Designing an antibody against a PqqD family chaperone

The target is a PqqD family peptide modification chaperone from Acidobacteriota: MTPDSIPQMTPGYRLHPIQDVVLIPEGVLELSGPSRDILLEVDGKRTVREIVHHLAAKYEGADENEMLDDVVALLGRLAERGVLQG

The starting binder is an antibody Fv: VH: EVKLVESGGGLVKLGGSLKLSCAASGFTFSSYAMSWVRQTPEKRLELVAAISAYSGRTYYPDTVKGLFTISRDNAKNTLYLQMSRLKSEDTALYYCTREELGIGKGRQLDYWGQGTSVTVSS VL: DIVLTQSTSSLSASLGDRVTITCRASQDISKYLSWYQQRPDGTVKLLIYYSSNLASGVPSRFSGSGSGTDYSLTITNLEQEDIATYFCQQGLSYARFTFGGGTKLEIK

Structure prediction before any mutation:
């Protein structure tokens, strides 16, 4: 996962509409930290950098470069768990 | 189970150097920002260094900038703090800490080690 | 730098009591405030983040509140294991995070 990656939910996986979980064929994957908030922005169309640019405009006091570092790391963790492809 | 184990503390003379280590296990070390936090004899907590997960960006407060160096070896799941030109004010209990991403929720230190003691003597 | 003030440095209470610990910030920190418990053996645990969110595994007798510059930690039904020093910490996005001076809680 890099700033220029275009993250996408693994086919058949869905973010729960309310809870901090991902629905998968085998059951659920629990999410922690801001994972749900970041996954809401994953659309298979924007790069990680573009997602971060949007998020940085949304939150007070955000440093875009620091947020980019954090979001790349988080999306990498989700990809290792099989939640994302791309 | 997330574990952070610090080592390398001890007694050191004024102007001396010391390298602290923190062994991490139970999580994907390379995916987390990490920090060193010290507790002074007066029981105050102070951030002394931080390092990001992806780019390796570092941060130091002015009190230790140019004197302390944080680094990480992701292959060994180990965080380091190199301390130089130690002063009596550097006497403290040094904690290794893991940062959780703070997007919209602030930054927090969700796991702490037990600490390693550094005593700087004259 | 953002200064956090815990006006009470030491607090004595009885088992079963309700106690409230305060933390005041030198500027608006937009609820980017966490609470930590340091037990007498030196172990430190995250209790609360984002002013009021309970961290994983923390008993529900702990709660947090506040916004702007004024924040508090409340412990109900005080237990022996709650003997500790409690620290607030500001984590404003990308800002250098800082800690309050701590409030030591003792059981009578």
């Amino acid at each position: 996962m890099t700033p220029d990656s275009i993250p996408q939910m693994t086919p058949g996986y869905r973010l729960h509409p309310i809870q901090d979980v991902v629905l998968i064929p085998e059951g659920v994957l629990e999410l922690s930290g801001p994972s749900r908030d970041i996954l809401l922005e994953v659309d298979g169309k924007r790069t990680v950098r573009e997602i971060v640019h949007h998020l940085a405009a949304k939150y007070e006091g955000a440093d875009e470069n620091e947020m980019l570092d954090d979001v790349v790391a988080l999306l990498g963790r989700l990809a290792e768990r099989g939640v994302l492809q791309g | 189970e997330v574990k952070l184990v610090e080592s390398g503390g001890g007694l050191v003379k004024l102007g001396g150097s010391l390298k602290l280590s923190c062994a991490a296990s139970g999580f994907t070390f390379s995916s987390y920002a990490m920090s060193w936090v010290r507790q002074t004899p007066e029981k105050r907590l102070e951030l002394v260094a931080a390092i990001s997960a992806y780019s390796g960006r570092t941060y130091y407060p002015d009190t230790v900038k140019g004197l302390f160096t944080i680094s990480r070896d992701n292959a060994k799941n180990t965080l380091y703090l190199q301390m130089s030109r130690l002063k009596s004010e550097d006497t403290a209990l040094y904690y290794c800490t893991r940062e959780e991403l703070g997007i919209g929720k602030g930054r927090q230190l969700d796991y702490w080690g037990q600490g390693t003691s550094v005593t700087v003597s004259s | 730098d953002i200064v956090l003030t815990q006006s009470t440095s030491s607090l004595s209470a009885s088992l079963g009591d309700r106690v409230t610990i305060t933390c005041r910030a030198s500027q608006d920190i937009s609820k980017y405030l966490s609470w930590y418990q340091q037990r007498p053996d030196g172990t430190v645990k995250l209790l609360i983040y984002y002013s009021s969110n309970l961290a994983s595994g923390v008993p529900s007798r702990f709660s947090g509140s506040g916004s702007g510059t004024d924040y508090s930690l409340t412990i109900t039904n005080l237990e022996q294991e709650d003997i500790a020093t409690y620290f607030c910490q500001q984590g404003l996005s990308y800002a250098r995070f800082t800690f309050g001076g701590g409030t030591k809680l003792e059981i009578k």

The site takes in target Gly33 to Ile38, a loop around Tyr59 to Asp63, a helix presenting Asn65 to Glu80, and the amino terminus. It mixes hydrophobic side chains with acidic ones and the basic Arg77. Binder residues are marked heavy-chain or light-chain and numbered sequentially along each chain. All structures and binding effects here are computed estimates, untested by experiment. Each variant is built on and compared with the best design so far, called the incumbent.

What happens when heavy-chain L101I and I103L are made together in CDR-H3?

Prediction: Modelled binding improves, and this variant becomes the incumbent. Heavy-chain Ile101 keeps the leucine's contacts with target Pro34, Asp70 and Leu74. Heavy-chain Leu103 still lies against target Ile38, Tyr59 and Met67, and now reaches Pro34 too. The altered branching may fit this largely hydrophobic patch better, though neither substitution can be credited alone.

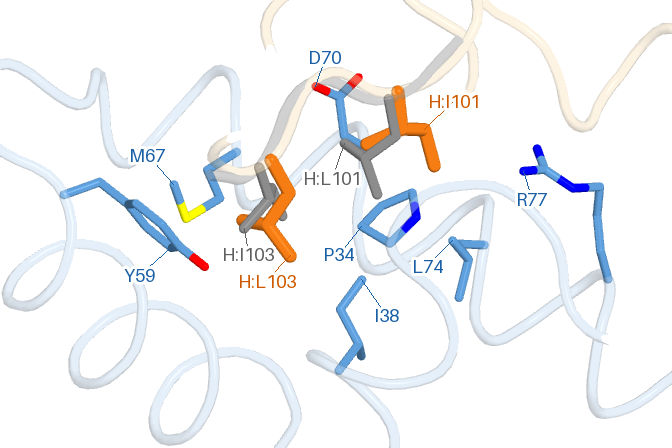
Heavy-chain L101I and I103L, with old side chains gray, new ones orange, and target residues including Pro34, Ile38, Tyr59, Met67 and Leu74 blue. Throughout, dashed lines are the polar contacts of just the one model drawn; some don't hold up in repeat predictions, and the text doesn't count them.

How does heavy-chain Y54A, in CDR-H2, fare?

Prediction: It gives a predicted loss. The tyrosine rests on target Pro3, Asp69 and Val72, whereas alanine holds no lasting contact. Hydrogen bonds to target Asp69 from heavy-chain Ser52 and the Ser55 backbone contact also go, suggesting that the ring steadies its loop as well as covering the target.

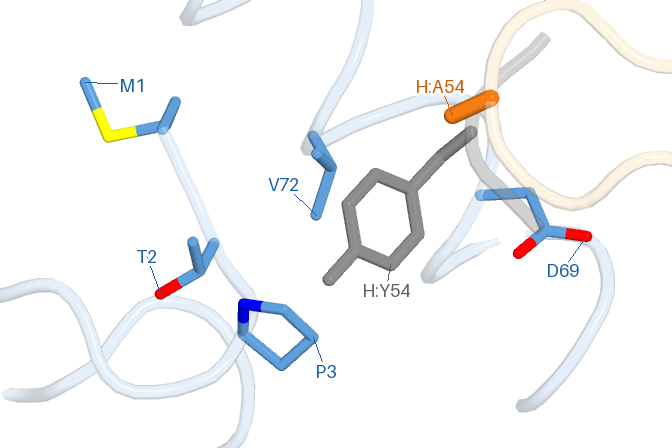
Heavy-chain Y54A with target Pro3, Asp69 and Val72.

What follows from heavy-chain Y54D with L103I?

Prediction: Predicted binding is greatly reduced. The complex cannot be placed reliably, so no new contacts can be read. Aspartate removes the ring and could repel target Asp69, while heavy-chain Ile103 reverses an earlier substitution, but their shares are unknown.

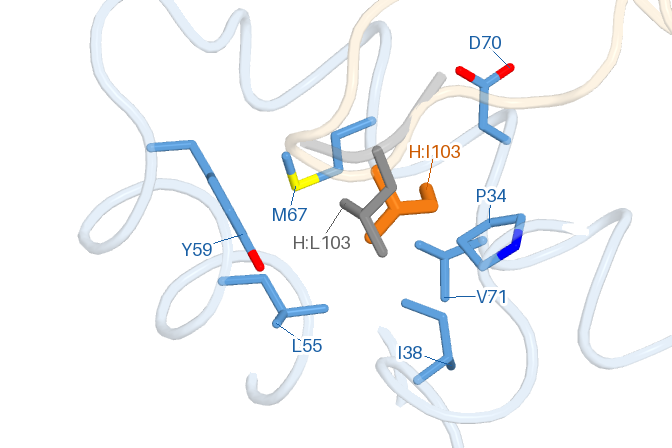
Heavy-chain L103I with target Pro34, Ile38, Tyr59 and Met67.

What about heavy-chain T28P, in CDR-H1, together with Y54P?

Prediction: The pair brings a predicted loss. Heavy-chain Pro28 gives up the threonine's hydrogen bond and packing with target Glu80. Heavy-chain Pro54 retains only target Val72, and heavy-chain Ser55 loses its backbone hydrogen bond to target Asp69. New contacts from light-chain Leu92 to target Gly61 and Ala62 apparently do not compensate.

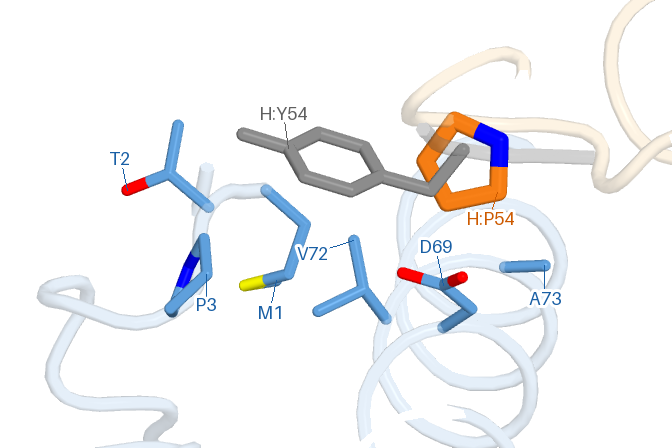
Heavy-chain Y54P with target Pro3, Asp69 and Val72.

How do heavy-chain Y32G and I101L affect the design?

Prediction: Binding is expected to weaken. Glycine removes the CDR-H1 ring that lies against target Arg77, and heavy-chain Thr28 loses its hydrogen bond to target Glu80, although contacts form elsewhere. Heavy-chain Leu101 touches the same residues as isoleucine. The missing ring is a plausible cause, but its effect is not isolated.

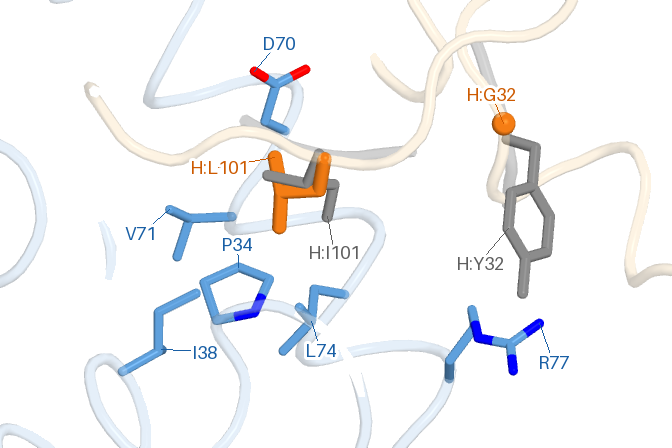
Heavy-chain Y32G and I101L with target Pro34, Asp70, Leu74 and Arg77.

What does light-chain A95I, in CDR-L3, do?

Prediction: Predicted binding is essentially unchanged, and the incumbent stays. Neither side chain engages the target steadily. Elsewhere, gains such as a salt bridge from heavy-chain Lys105 to target Asp37 accompany the loss of the hydrogen bond between heavy-chain Thr28 and target Glu80.

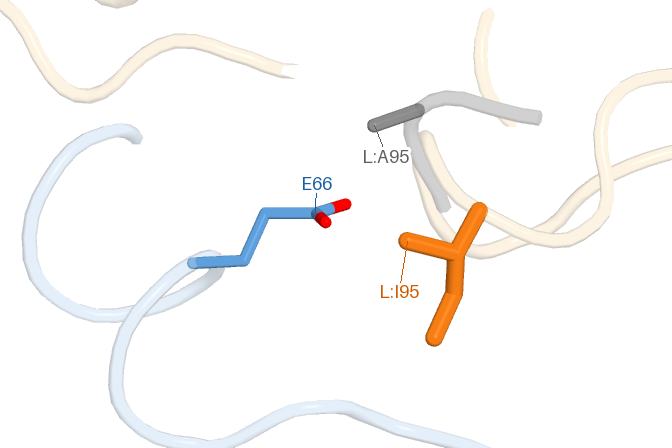
Light-chain A95I with target Glu66.

What results from heavy-chain Y54A plus light-chain Y94N?

Prediction: The result is a predicted loss. Alanine again forfeits the ring's packing and nearby hydrogen bonds to target Asp69. Light-chain Tyr94 lies against target Asp63 and Glu66, which the smaller asparagine only grazes. Since the alanine is unfavorable by itself, the asparagine's cost is uncertain.

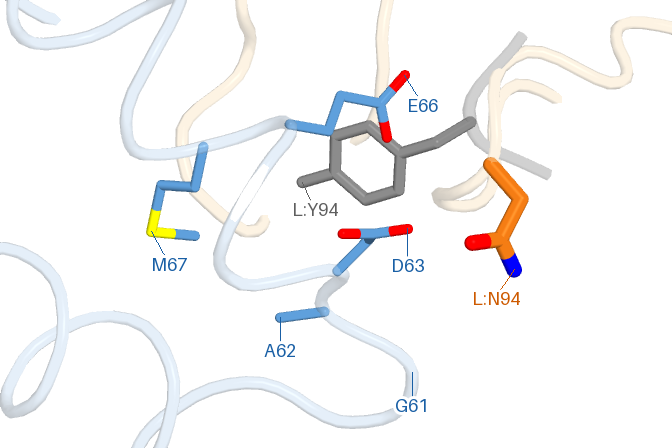
Light-chain Y94N with target Gly61, Asp63 and Glu66.

How does heavy-chain Y54W compare with the incumbent?

Prediction: The two are about level in modelled binding, so tyrosine stays. Tryptophan covers the same target Pro3, Asp69 and Val72, and heavy-chain Arg57 picks up target Asn65. Set beside alanine, this suggests that a broad aromatic surface matters more than the tyrosine hydroxyl.

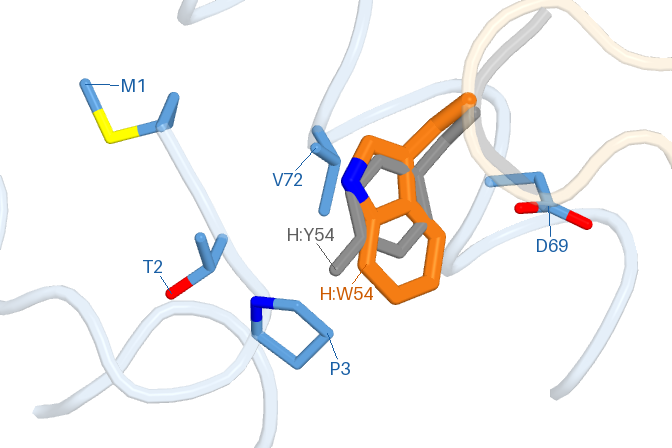
Heavy-chain Y54W with target Pro3, Asp69 and Val72.

What is the effect of heavy-chain S55T, in CDR-H2?

Prediction: Computed binding holds steady, and the substitution is not kept. Threonine also has a hydroxyl and preserves the serine's side-chain and backbone hydrogen bonds to target Asp69. It adds packing on that aspartate, with no evident benefit.

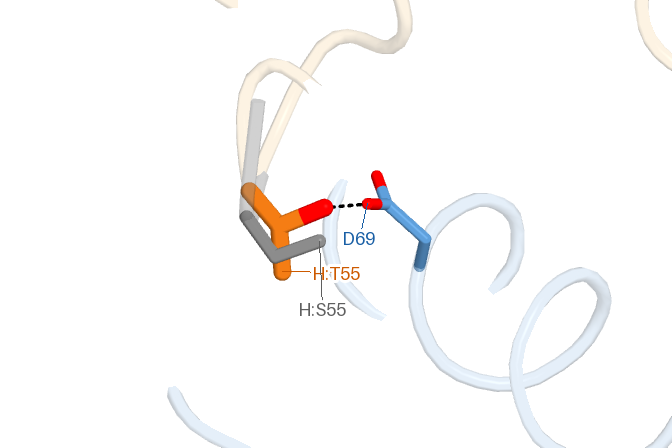
Heavy-chain S55T with target Asp69.

What happens with heavy-chain S52I and light-chain Y94L?

Prediction: Predicted binding is reduced. In CDR-H2, heavy-chain Ile52 still touches target Asp69 but lacks the hydroxyl that bonds to it. Light-chain Leu94 keeps target Glu66 and loses Asp63. Both substitutions put purely nonpolar side chains beside carboxylates, and either could be responsible.

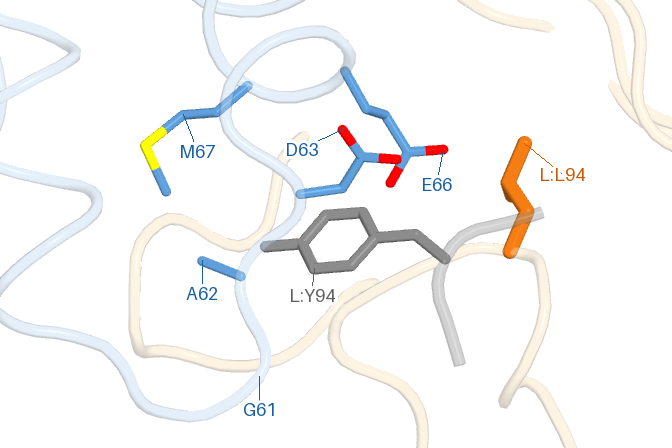
Light-chain Y94L with target Asp63 and Glu66.

How does the design respond to light-chain S52K, in CDR-L2?

Prediction: No real change in binding is predicted, and serine remains. Neither residue makes a lasting contact, so the added positive charge probably sits too far from the target's acidic groups to matter.

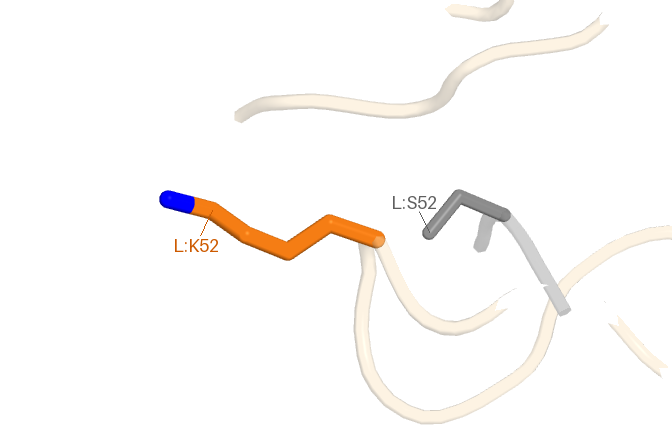
Light-chain S52K, with no target residue near enough to draw.

What comes of heavy-chain Q108G with light-chain Y94D?

Prediction: A large predicted loss follows. Light-chain Asp94 makes a backbone hydrogen bond to target Glu66, but gives up the tyrosine's packing and brings negative charge to an acidic patch. Heavy-chain position 108 has no steady contact before or after, though glycine could loosen CDR-H3. The two effects cannot be separated.

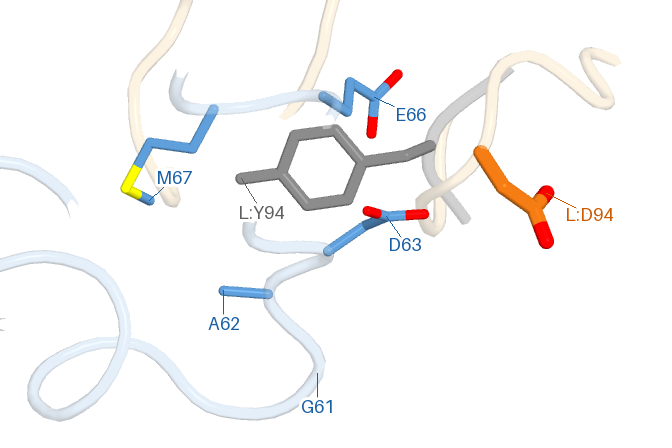
Light-chain Y94D with target Asp63, Glu66 and Met67.

Where does heavy-chain R57L, in CDR-H2, leave the design?

Prediction: Modelled binding is about the same, and arginine is retained. In this incumbent it only brushes target Asp63, Asn65, Glu66 and Asp69. Leucine settles against Glu66, and heavy-chain Ala53 gains a backbone hydrogen bond to target Asp69, without a net advantage.

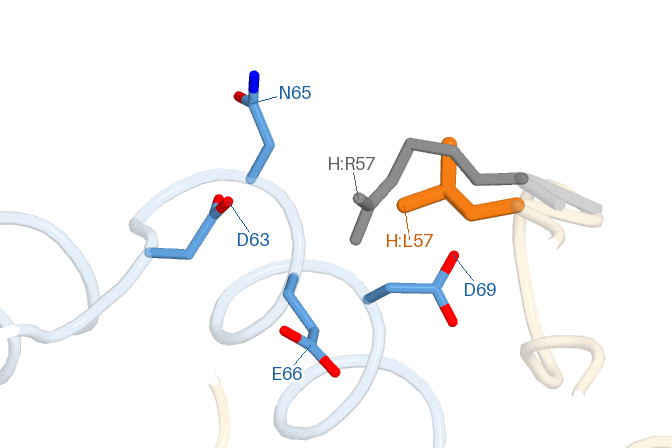
Heavy-chain R57L with target Asp63, Asn65, Glu66 and Asp69.

What does heavy-chain S31L, in CDR-H1, do?

Prediction: It produces a large predicted gain and becomes the incumbent. Serine touches only target Arg77, through packing and a backbone hydrogen bond. Leucine keeps both and extends over target Gly76 and Glu80. It plausibly covers the helix surface left open by glycine, along with the nonpolar stems of the charged neighbors.

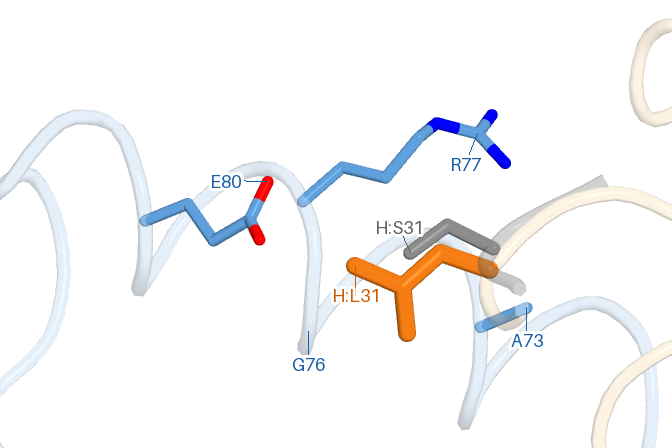
Heavy-chain S31L with target Gly76, Arg77 and Glu80.

How does heavy-chain S55Q fare?

Prediction: Predicted binding is little changed, so serine stays. Glutamine rests against target Asp69 without the serine's hydrogen bonds, while heavy-chain Glu100 gains contact with target Pro34. Those bonds appear dispensable here, or else the new packing offsets them.

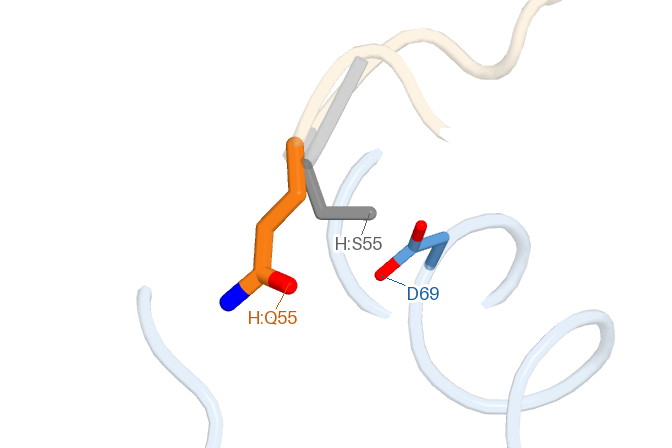
Heavy-chain S55Q with target Asp69.

What is the effect of heavy-chain L31Q?

Prediction: Computed binding is reduced. Glutamine keeps the leucine's contacts with target Gly76, Arg77 and Glu80 and even adds a hydrogen bond to Glu80, so the contacts alone do not explain the result. Stripping water from a polar amide may cost more than that bond returns.

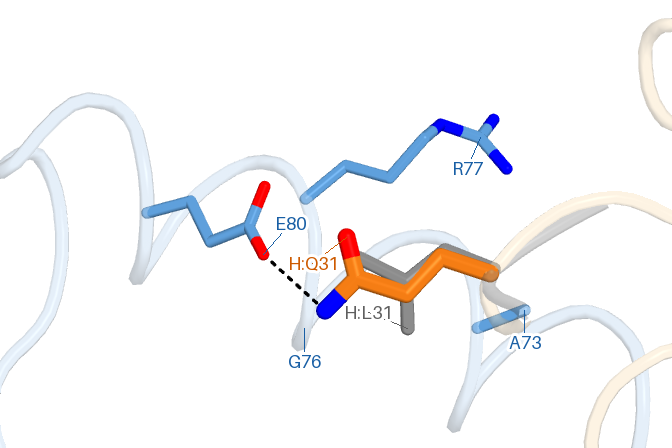
Heavy-chain L31Q with target Gly76, Arg77 and Glu80.

What happens when heavy-chain L31I is paired with R107N?

Prediction: Modelled binding falls sharply. Heavy-chain Ile31 touches only target Arg77 and loses the backbone hydrogen bond, perhaps because it branches closer to the backbone than leucine. In CDR-H3, heavy-chain Arg107 forms a salt bridge with target Asp70, which the short, neutral asparagine hardly reaches. Either change could account for much of the drop.

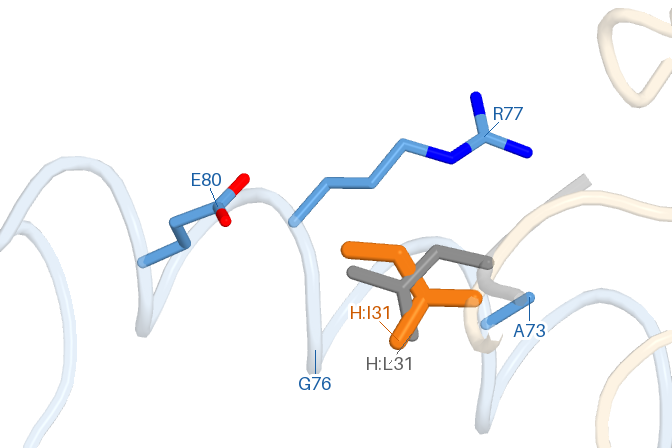
Heavy-chain L31I with target Gly76, Arg77 and Glu80.

How does heavy-chain L31E compare with the incumbent?

Prediction: The predicted loss is large. Glutamate holds on to target Arg77 but no longer packs against Gly76 or Glu80, and its charge sits near that of Glu80. Heavy-chain Thr28 also loses its packing there. Repulsion would explain why it fares worse than the similarly sized glutamine.

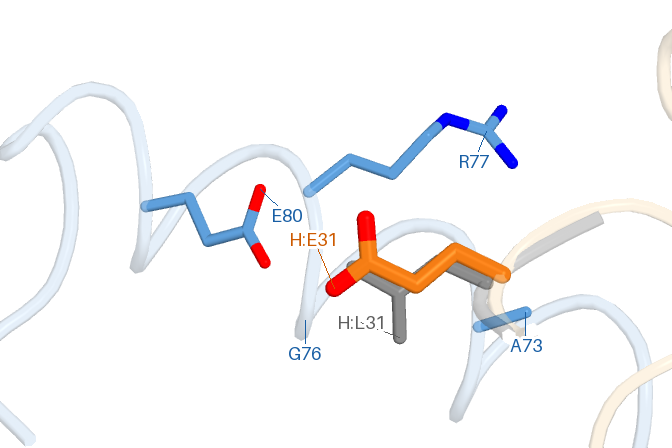
Heavy-chain L31E with target Gly76, Arg77 and Glu80.

The best design overall carries heavy-chain S31L, L101I and I103L, with a confidently modelled interface and a large predicted gain over the start: VH: EVKLVESGGGLVKLGGSLKLSCAASGFTFSLYAMSWVRQTPEKRLELVAAISAYSGRTYYPDTVKGLFTISRDNAKNTLYLQMSRLKSEDTALYYCTREEIGLGKGRQLDYWGQGTSVTVSS VL: DIVLTQSTSSLSASLGDRVTITCRASQDISKYLSWYQQRPDGTVKLLIYYSSNLASGVPSRFSGSGSGTDYSLTITNLEQEDIATYFCQQGLSYARFTFGGGTKLEIK

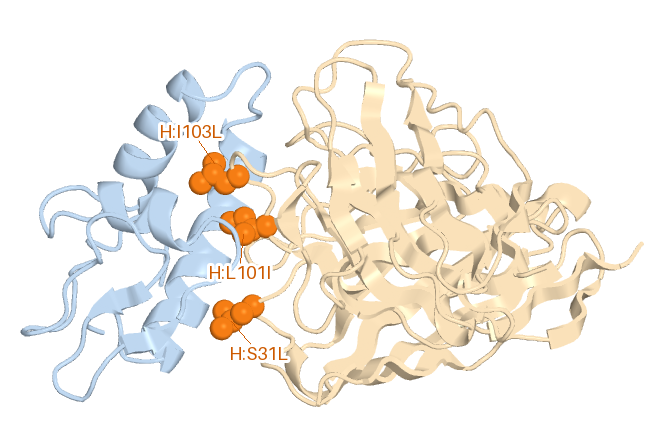
The final complex, with the target pale blue, the binder pale orange and side chains that differ from the start as orange spheres.

Against this target, the predictions favor well-shaped hydrophobic side chains set among polar contacts. The clearest case is leucine at heavy-chain 31, spanning target Gly76, Arg77 and Glu80. Heavy-chain Ile101 and Leu103 are favored as a pair on the patch around target Pro34, Ile38, Tyr59, Met67 and Leu74. Heavy-chain 54 does best with tyrosine or tryptophan over target Pro3, Asp69 and Val72.

With less certainty, because they change only alongside other substitutions, the predictions support keeping heavy-chain Thr28 at target Glu80, heavy-chain Tyr32 at target Arg77, heavy-chain Ser52 at target Asp69, heavy-chain Arg107 at target Asp70, and light-chain Tyr94 at target Asp63 and Glu66. Heavy-chain 55 and 57 and light-chain 52 and 95 tolerate the replacements tried, without benefit.

The predictions disfavor removing interface rings or putting a polar residue at heavy-chain 31, even one that adds a hydrogen bond. They especially disfavor new negative charge near the target's acidic residues, as seen directly at heavy-chain 31 and suggested by the paired substitutions at heavy-chain 54 and light-chain 94.